The target was the FAD-dependent sensor of blue light from Leeuwenhoekiella aequorea, in a sequence that may be only one domain of the protein.

Target sequence: MIYTLTYVSTAVNLFDNTEINSVLNAVKEQNKVLNISGFLVYKEGTYLQLLEGDKEVVSKLYEKIRSDERHKNVLTLQQSQVSQRVFDDYESGFLVPNNTNLIFDLNSYLKYLRLLEDKEVNQIITIVESIYSKM

Starting binder sequence: GPAEILEDIKKALKENADNPAQEKAVKEIEEEIEEAEGDEGFYNFSNEKFLELRIKATNLFIGFLKERREAERRQ

Folding the sequences together gives this model.
């Protein structure tokens, strides 16, 4: 069984593009080491992250995320166990005003995941799409 | 669970409403949540209704934060 968790949070300070790119790359590399797949996207002070992996590993990471003073308003959006991973690896990226995310196209990937026609995955996708479109 | 997730979002909304219009919106979503929790029909549709309410409340919260950041940029 694979544990999946999605949350939003807000950064205490806004990052410029160089700073946020560095943060996102560091998170991506750390999560690969932990065998955590999913994504992290950032737009104008808002993080949206999905974590999937071993329940103990994801839960411990999430507790550290929730206690980190560098961001606030950490809100869990869903938690579930699924039979298989839906992300091959961990992806990260950010949206800037009047630009697209050039590193990872989350919307295209979510459309692909809907083709799997999995009820639990579709609920997660619905949450993610709805929040991402409003960021 | 889903009920706890929704309660946390409600708390975040109340703590982050900066003006009367936002406070009114918080009151409206709180009433919607209370109505859903008290409805016996809610039992059969609880996952779908909780999903709907979670999305609506979270989007409202994101809207509050975007408005706050916009106001801060003007200063």
């Amino acid at each position: 069984m694979i544990y999946t968790l999605t949350y939003v949070s807000t950064a205490v300070n806004l990052f410029d593009n160089t700073e946020i790119n560095s943060v996102l790359n560091a998170v991506k590399e750390q999560n690969k080491v932990l065998n955590i797949s999913g994504f992290l996207v950032y737009k104008e002070g808002t993080y949206l992250q999905l974590l999937e992996g071993d329940k103990e590993v994801v839960s411990k990471l999430y507790e550290k995320i929730r206690s980190d003073e560098r961001h606030k308003n950490v809100l869990t959006l869903q938690q579930s166990q699924v039979s298989q991973r839906v992300f091959d690896d961990y992806e990260s990226g950010f949206l800037v005003p009047n630009n697209t995310n050039l590193i990872f196209d989350l919307n295209s990937y979510l459309k692909y995941l809907r083709l799997l026609e999995d009820k639990e995955v579709n609920q997660i996708i619905t949450i993610v799409e709805s929040i991402y479109s409003k960021m | 669970g889903p009920a706890e997730i929704l309660e946390d979002i409600k708390k975040a909304l109340k703590e982050n409403a900066d003006n009367p219009a936002q406070e009114k919106a918080v009151k409206e979503i709180e009433e919607e949540i209370e109505e859903a929790e008290g409805d016996e029909g809610f039992y059969n549709f609880s996952n779908e209704k909780f999903l709907e309410l979670r999305i609506k409340a979270t989007n409202l919260f994101i809207g509050f934060l975007k408005e706050r950041r916009e106001a801060e940029r003007r200063q």

The structures, and every effect on binding described here, are a prediction model's reasonable guesses; none was measured in an experiment.

## Round 1: N16H, I55W, R69N

The first reference, meaning the best design so far, was the starting binder. Three replacements were made in it together: N16H on the first helix, and I55W and R69N on the third. Together they probably impaired binding badly, and the reference stayed as it was. In the reference, the binder's N16 only brushed the target's N73, while I55 lay against T126, I127 and S130. R69 rested on L14 and G45, and its side chain hydrogen-bonded to the backbone of E44. With all three changed, the model could not place the binder with confidence, so no new contacts can be read. One likely factor is that asparagine is too short to replace arginine's long reach, but the trio was not separated.

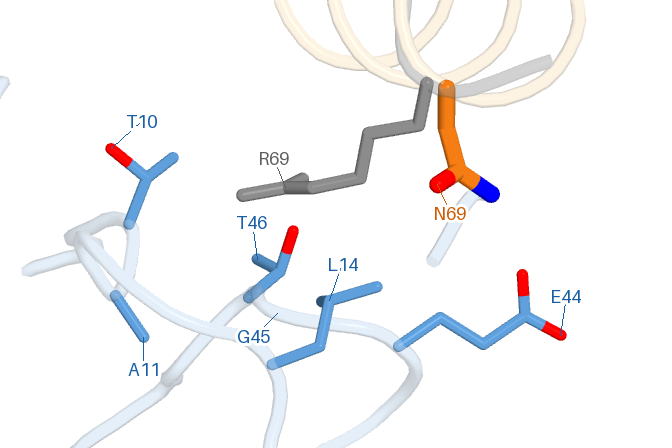
R69N, with the old side chain in gray, the new one in orange and the target's residues, including L14, E44 and G45, in blue; the variant is laid onto the earlier design's pose. In every panel, a dashed line is a polar contact in that particular model; the discussion ignores those that don't recur across predictions.

## Round 2: N59Q, F61S

N59Q and F61S both fell on the binder's third helix. The double variant bound the target worse, probably, and was not carried forward. The binder's N59 had rested on the target's K134. Q59 kept that contact and added a side-chain hydrogen bond to the backbone of S130. F61 had covered N73 and L75 with its aromatic ring, whereas S61 was left with only a faint touch on L75. The lost contact at position 61 is the likelier cause, since serine is small and polar and offers little to a leucine. The pair was tested only together, however.

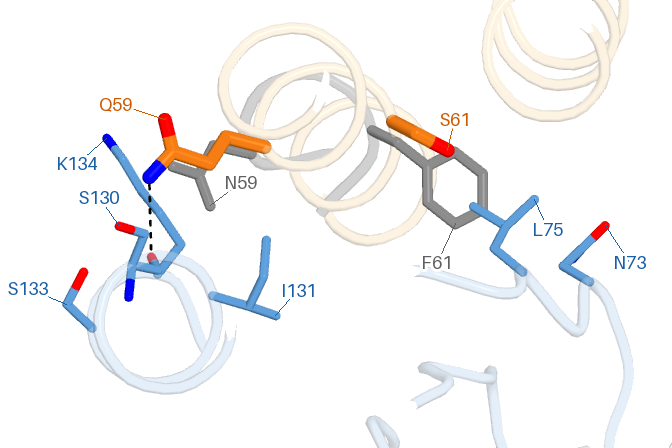
N59Q and F61S, shown with the target's N73, L75, S130 and K134.

## Round 3: N59D, I62E

The next replacements, N59D and I62E, put two acids on the third helix. Predicted binding with this pair worsened sharply, so the reference was unchanged. N59 had sat against the target's K134, and I62 against I131. On charge alone, an acid near a lysine might look attractive, yet the model found no placement it trusted for this variant. A plausible reason is that I62E gave up an oily side chain beside an isoleucine for a charged one. The contacts cannot show how much N59D contributed.

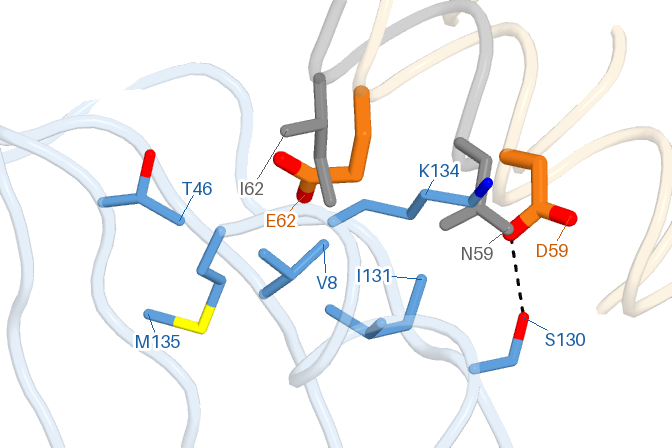
N59D and I62E, shown with the target's I131, K134 and neighboring residues.

## Round 4: L51Y, R69S

L51Y changed a residue near the start of the third helix, and R69S one near its end. Where both were made, this binder's predicted affinity slipped a long way, and the reference was kept. L51 had lain against the target's I127. R69 had covered L14 and G45 and hydrogen-bonded through its side chain to the backbone of E44. The variant had no reliable pose from which to read replacements for these contacts. Serine is short and uncharged, so it probably could not do the work of R69. Whether the larger, aromatic Y51 also did harm was left open.

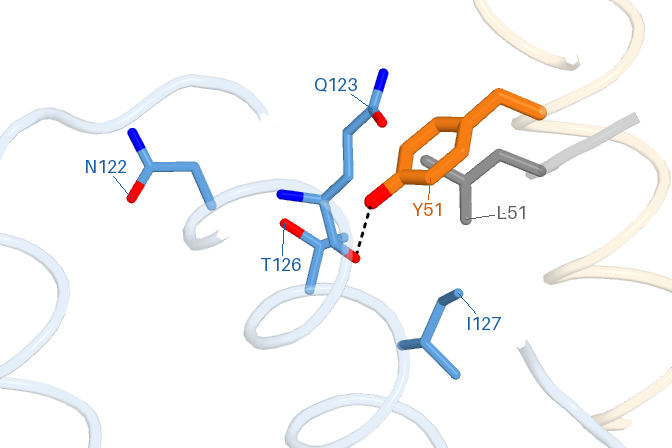
L51Y, shown with the target's N122, Q123, T126 and I127.

## Round 5: L51E, F61S

L51E came together with F61S, a replacement already seen in round 2 alongside N59Q. After this pair of changes, the binder was predicted to hold on to the target far more loosely than the reference did, and the reference stayed. L51 had touched the target's I127, and F61 had covered N73 and L75. This time the model gave no dependable arrangement of the two proteins. Losing the ring at position 61 probably hurt again, and a negative charge in place of an oily side chain beside I127 may have added to the damage. The two effects were not isolated.

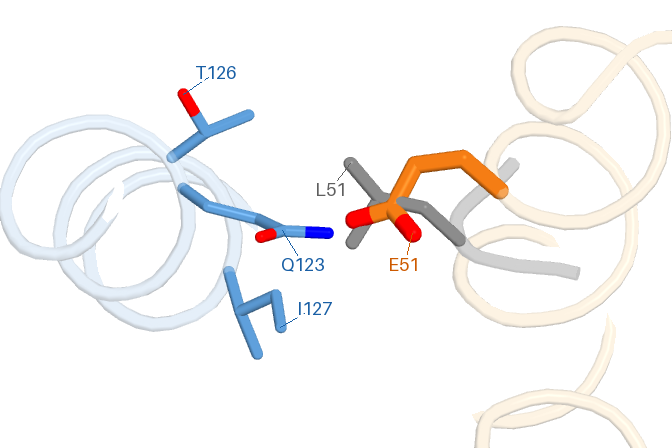
L51E, shown with the target's Q123, T126 and I127.

## Round 6: I9R, L51F

I9R changed the first helix and L51F the third. Together they probably impaired binding severely, and neither was carried forward. The binder's I9 had rested on the target's L75, an oily pairing, while L51 had touched I127. Neither new side chain could be followed, because the predicted complex was not confident. Putting a positive charge where I9 had met a leucine is a reasonable suspect. The part played by F51 could not be told from this round.

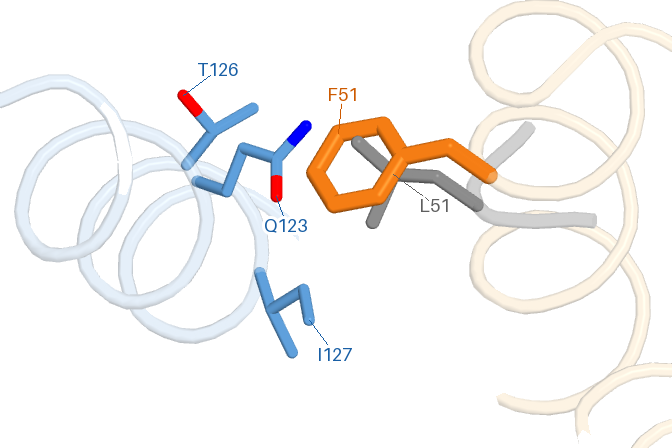
L51F, shown with the target's Q123, T126 and I127.

## Round 7: D8S, L51M

D8S was made on the first helix and L51M on the third. The double variant bound the target about equally, probably, and the reference was retained. D8 had only grazed the target's L75, and S8 did the same. L51 had touched I127, while M51 reached Q123 and T126 as well. Methionine is oily like leucine, which may be why it was tolerated. Its wider contact brought no predicted gain.

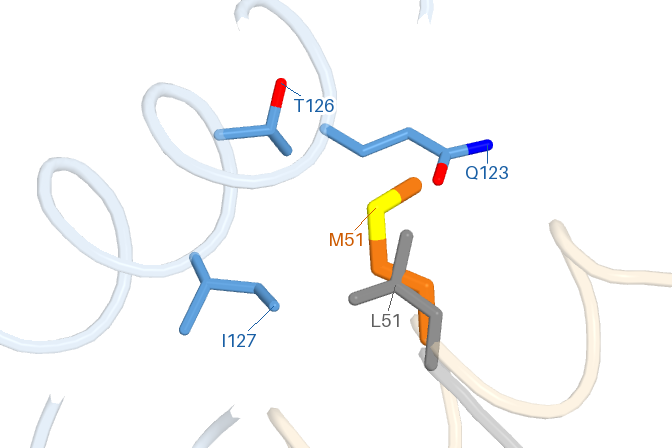
L51M, shown with the target's Q123, T126 and I127.

## Round 8: D8E, L51F, I55E

D8E was combined with L51F and I55E. Predicted binding with all three worsened, and the reference held its place. E8 gained a good deal on paper: a salt bridge with the target's R66, contact with L75, and hydrogen bonds to T76 and its backbone. On the third helix, F51 moved from I127 to Q123. I55 had covered T126, I127 and S130, but E55 kept only S130, to which it also hydrogen-bonded. Replacing an oily side chain with an acid there probably cost more than E8 brought in, though F51 may have contributed.

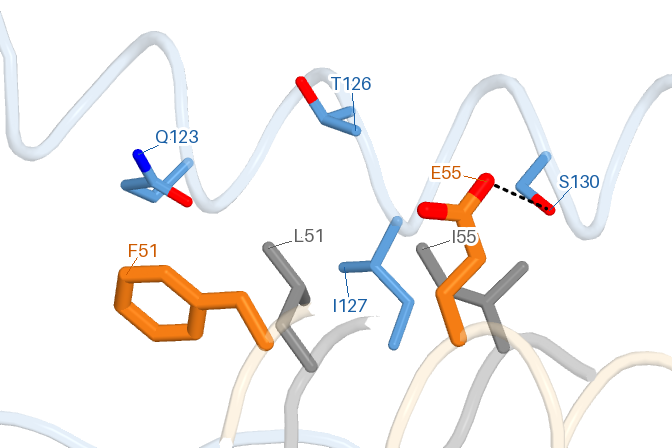
L51F and I55E, shown with the target's Q123, T126, I127 and S130.

## Round 9: L51R, L65Q

L51R and L65Q both lay on the third helix. Where they were made, this binder's predicted affinity climbed, and the pair became part of the new reference. R51 still lay against the target's I127, as L51 had. L65 had brushed T10 and N73, and Q65 kept only the slight touch on T10. Elsewhere, the unchanged I62 came to rest on M135. Arginine's long side chain has an oily stretch that may have served beside I127, but these small shifts in contact do not clearly explain the gain.

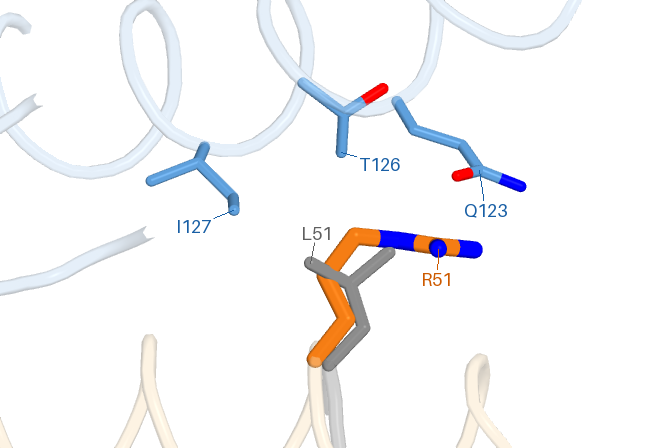
L51R, shown with the target's Q123, T126 and I127.

## Round 10: E31A, R51L

E31A changed the second helix, and R51L restored the starting residue at position 51. After these changes, the binder was predicted to hold on to the target about as tightly as the reference did, so the reference was kept. Neither E31 nor A31 had a steady contact with the target. L51 lay against T126 and I127, where R51 had met I127 alone, and I62 lost its contact with M135. Leucine and arginine thus looked nearly interchangeable here. That leaves it uncertain whether R51 was behind the previous gain.

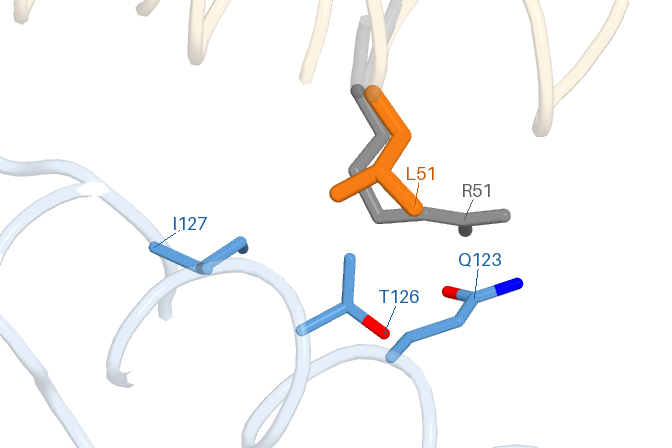
R51L, shown with the target's Q123, T126 and I127.

## Round 11: R51N, N59D, I62S

R51N, N59D and I62S were all placed on the third helix. The trio probably impaired binding greatly, and the reference stayed. R51 had rested on the target's I127 and I62 on M135. N59 had lain against K134 while its side chain hydrogen-bonded to the backbone of S130. None of this could be traced in the variant, whose pose was not trustworthy. Every new side chain was shorter or more polar than an oily contact would favor, and the loss of I62 is a likely part of the trouble. The round could not divide the blame.

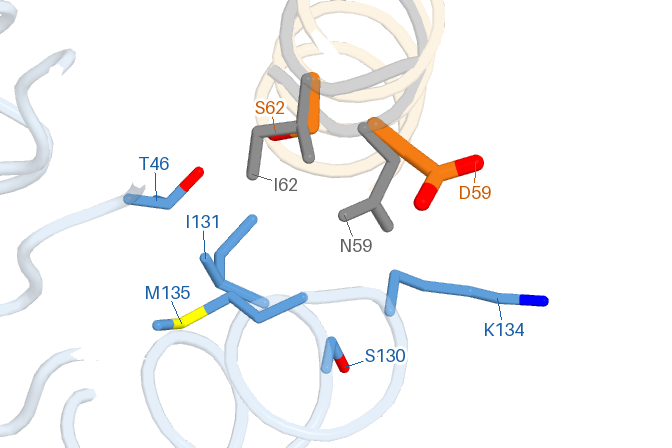
N59D and I62S, shown with the target's S130, K134, M135 and nearby residues; the variant is laid onto the earlier design's pose.

## Round 12: S46D, N59R

S46D was made in the loop before the third helix, and N59R on that helix. The double variant bound the target better, probably, and became the new reference. S46 had no steady contact, and D46 only skimmed the target's Q123. R59 kept the hydrogen bond to the backbone of S130 and the contact with K134, and added a hydrogen bond to S133. Arginine's length probably allowed that extra bond, even though its positive charge sat close to that of K134. Around them, F45 and R54 both gained contact with Q78, while K66 lost its contacts with M135.

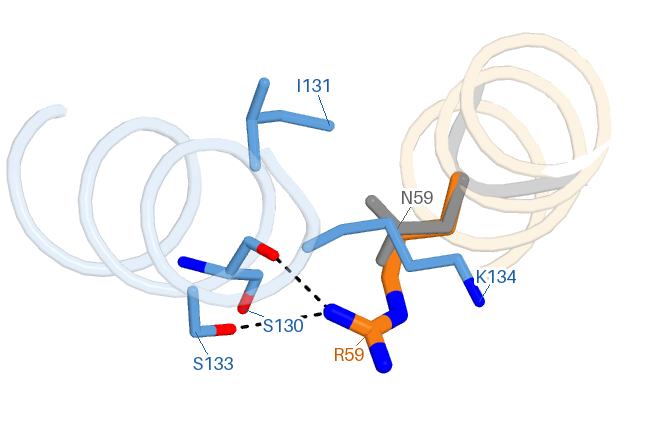
N59R, shown with the target's S130, I131, S133 and K134.

## Round 13: F45L, R51L, I62E

F45L changed the loop, while R51L and I62E changed the third helix. Predicted binding with the three worsened sharply, and the reference was untouched. F45 had covered the target's Q78 and Q79, R51 had touched I127, and I62 had lain against K134 and M135. The model no longer offered a confident complex. R51L had been tolerated in round 10, so suspicion falls on the other two. I62E again placed a charge where an oily side chain had been, and F45L removed an aromatic ring.

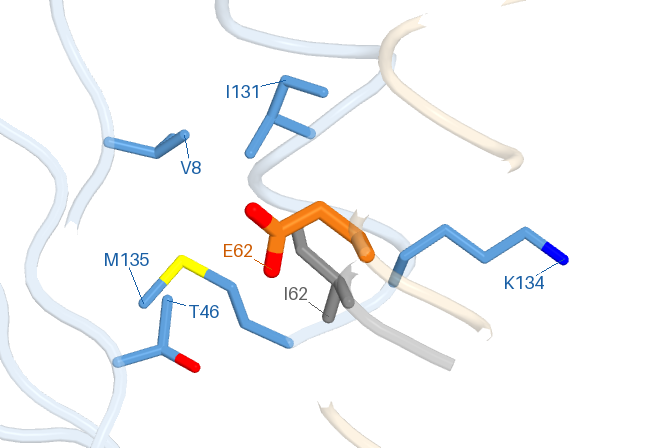
I62E, shown with the target's V8, T46, I131, K134 and M135.

## Round 14: F64I, K66Q

F64I and K66Q were both on the third helix. Where they were made, this binder's predicted affinity was preserved, and the reference did not change. Neither F64 nor I64 had a steady contact with the target. K66 had hydrogen-bonded through its side chain to the backbone of K134, and Q66 did so too, adding the backbone of M135. The warning of like charges between R59 and K134 also disappeared, while I62 lost its contact with M135. Glutamine is polar but uncharged, which probably let it keep the main bond without the positive charge.

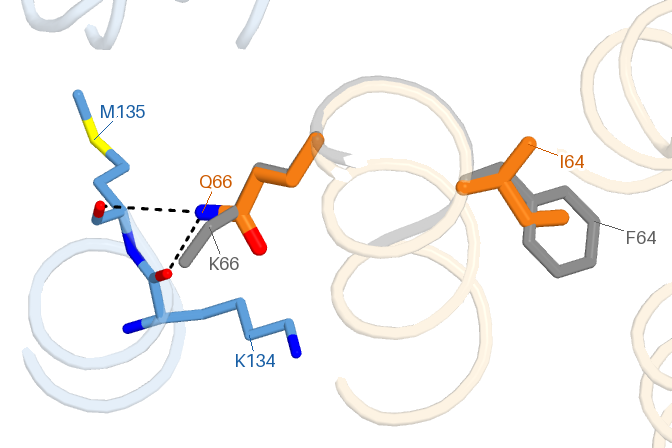
F64I and K66Q, shown with the target's K134 and M135.

## Round 15: D8E, R59L

D8E returned on the first helix, now beside R59L on the third. After these replacements, the binder was predicted to hold on to the target more loosely than the reference did, and they were dropped. E8 made only slight contact with L75, without the salt bridge seen in round 8. R59 had hydrogen-bonded to S133 and to the backbone of S130. L59 made neither bond and simply lay against I131 and K134. The loss of those polar contacts is the likeliest reason, since leucine's side chain cannot hydrogen-bond. R54 and F45 also lost contact with Q78.

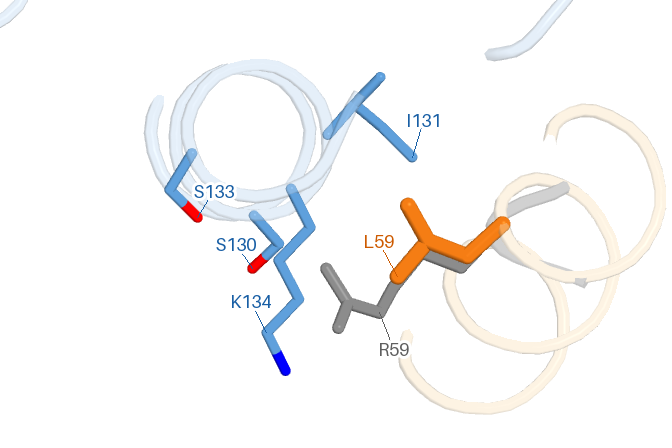
R59L, shown with the target's S130, I131, S133 and K134.

## Round 16: A12D, I55L

A12D was made on the first helix and I55L on the third. Together they probably impaired binding badly, and the reference remained. A12 had rested on the target's L75, and I55 on I127 and S130. The variant's placement was too uncertain to show what D12 or L55 did. An acid facing a leucine is the more obvious problem. I55L exchanged one oily side chain for another, so its effect was harder to judge.

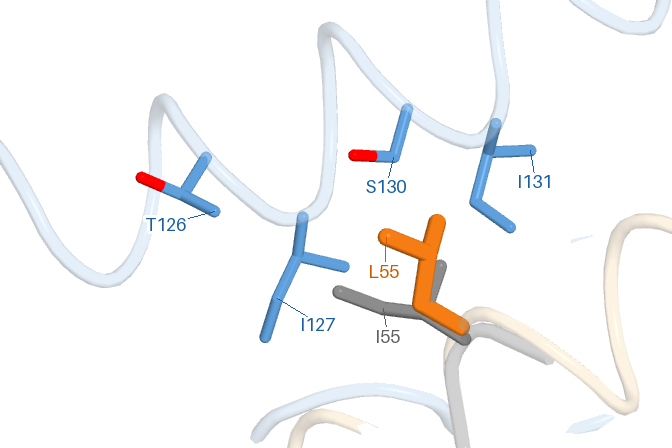
I55L, shown with the target's T126, I127, S130 and I131; the variant is laid onto the earlier design's pose.

## Round 17: F45W, R69L

F45W changed the loop and R69L the end of the third helix. The double variant bound the target worse, probably, and was set aside. W45 covered Q78 and Q79 just as F45 had. R69 had rested on L14 and E44 and hydrogen-bonded to the backbone of E44. L69 touched E44 but lost both L14 and the hydrogen bond. Since the contacts at position 45 were unchanged, the likelier cause is leucine's lack of a polar group at position 69.

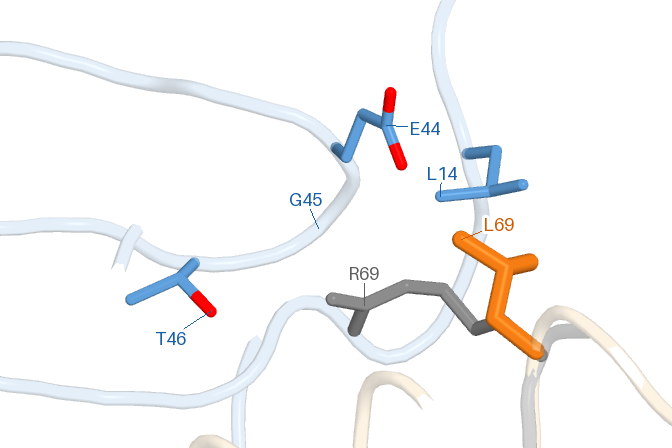
R69L, shown with the target's L14, E44, G45 and T46.

## Round 18: D8N, F61H, K66Q

D8N was made on the first helix, with F61H and K66Q on the third. Predicted binding with these replacements improved, and the variant became the reference. N8 kept a slight touch on the target's L75. H61 covered N73 and L75 as F61 had, and Q66 kept its side-chain hydrogen bond to the backbone of K134. Q65 gained contact with T10, while I62 lost M135. Histidine is also aromatic, which may explain why it could stand in for phenylalanine. The contacts barely changed, though, so they do not explain the gain or show which replacement earned it.

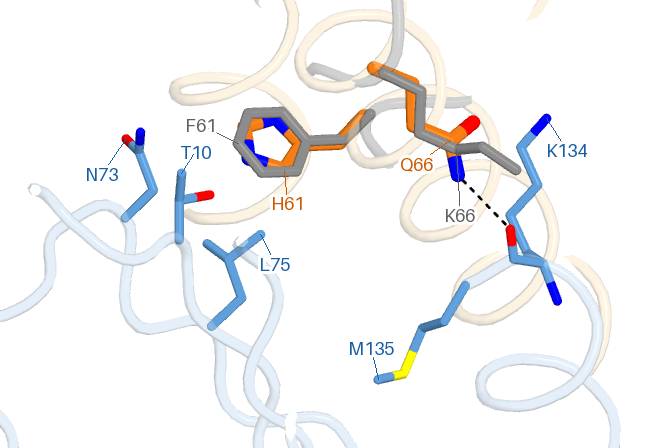
F61H and K66Q, shown with the target's T10, N73, L75, K134 and M135.

## The overall best

The design from this last round was the best of all, and was predicted to bind far better than the starting binder. It carried D8N, S46D, L51R, N59R, F61H, L65Q and K66Q.

Final binder sequence: GPAEILENIKKALKENADNPAQEKAVKEIEEEIEEAEGDEGFYNFDNEKFRELRIKATRLHIGFQQERREAERRQ

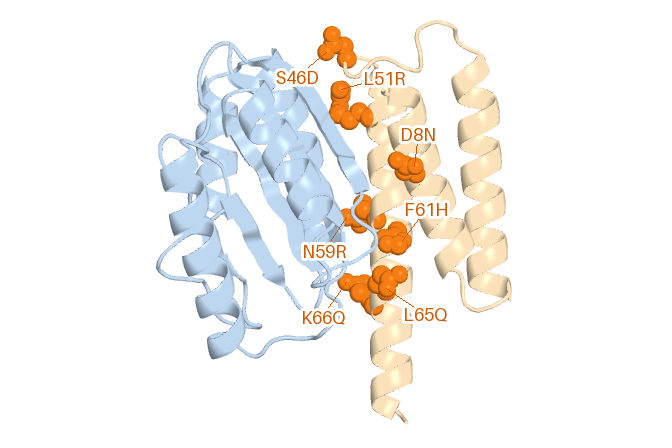
The whole final complex, with the target in pale blue, the binder in pale orange and the side chains that differ from the start as orange spheres.

## What this target wants from a binder

The predictions favor a binder whose first and third helices meet the target's strand around L75 to Q78, while the third helix also runs along the target's helix from Q123 to K134.

Oily side chains suit the center. I55 is best left alone: tryptophan, glutamate and leucine all came with losses, though always beside other changes. I62 also looks worth keeping, since glutamate and serine there accompanied large losses. On the first helix, I9 and A12 meet L75, and the charged replacements tried there fared badly in combination. Position 61 seems to want an aromatic ring over N73 and L75: phenylalanine and histidine both served, while serine did not.

The edges favor side chains that can hydrogen-bond. R69 reaches the backbone of E44, and asparagine, serine and leucine were all poor company there. Arginine at position 59 bonds to S133 and the backbone of S130. Aspartate at that position appeared only in failing combinations, so nearness to K134 is no sure case for an acid. At position 66, lysine and glutamine both reach the backbone of K134.

Position 51 is more forgiving, accepting leucine, methionine or arginine beside I127. Tyrosine, phenylalanine, glutamate and asparagine appeared there only in weaker designs, never alone. F45 is the safer choice over Q78 and Q79, though its replacements were not isolated either. Above all, the predictions advise against trading the central oily contacts for charge, even when a new salt bridge appears elsewhere.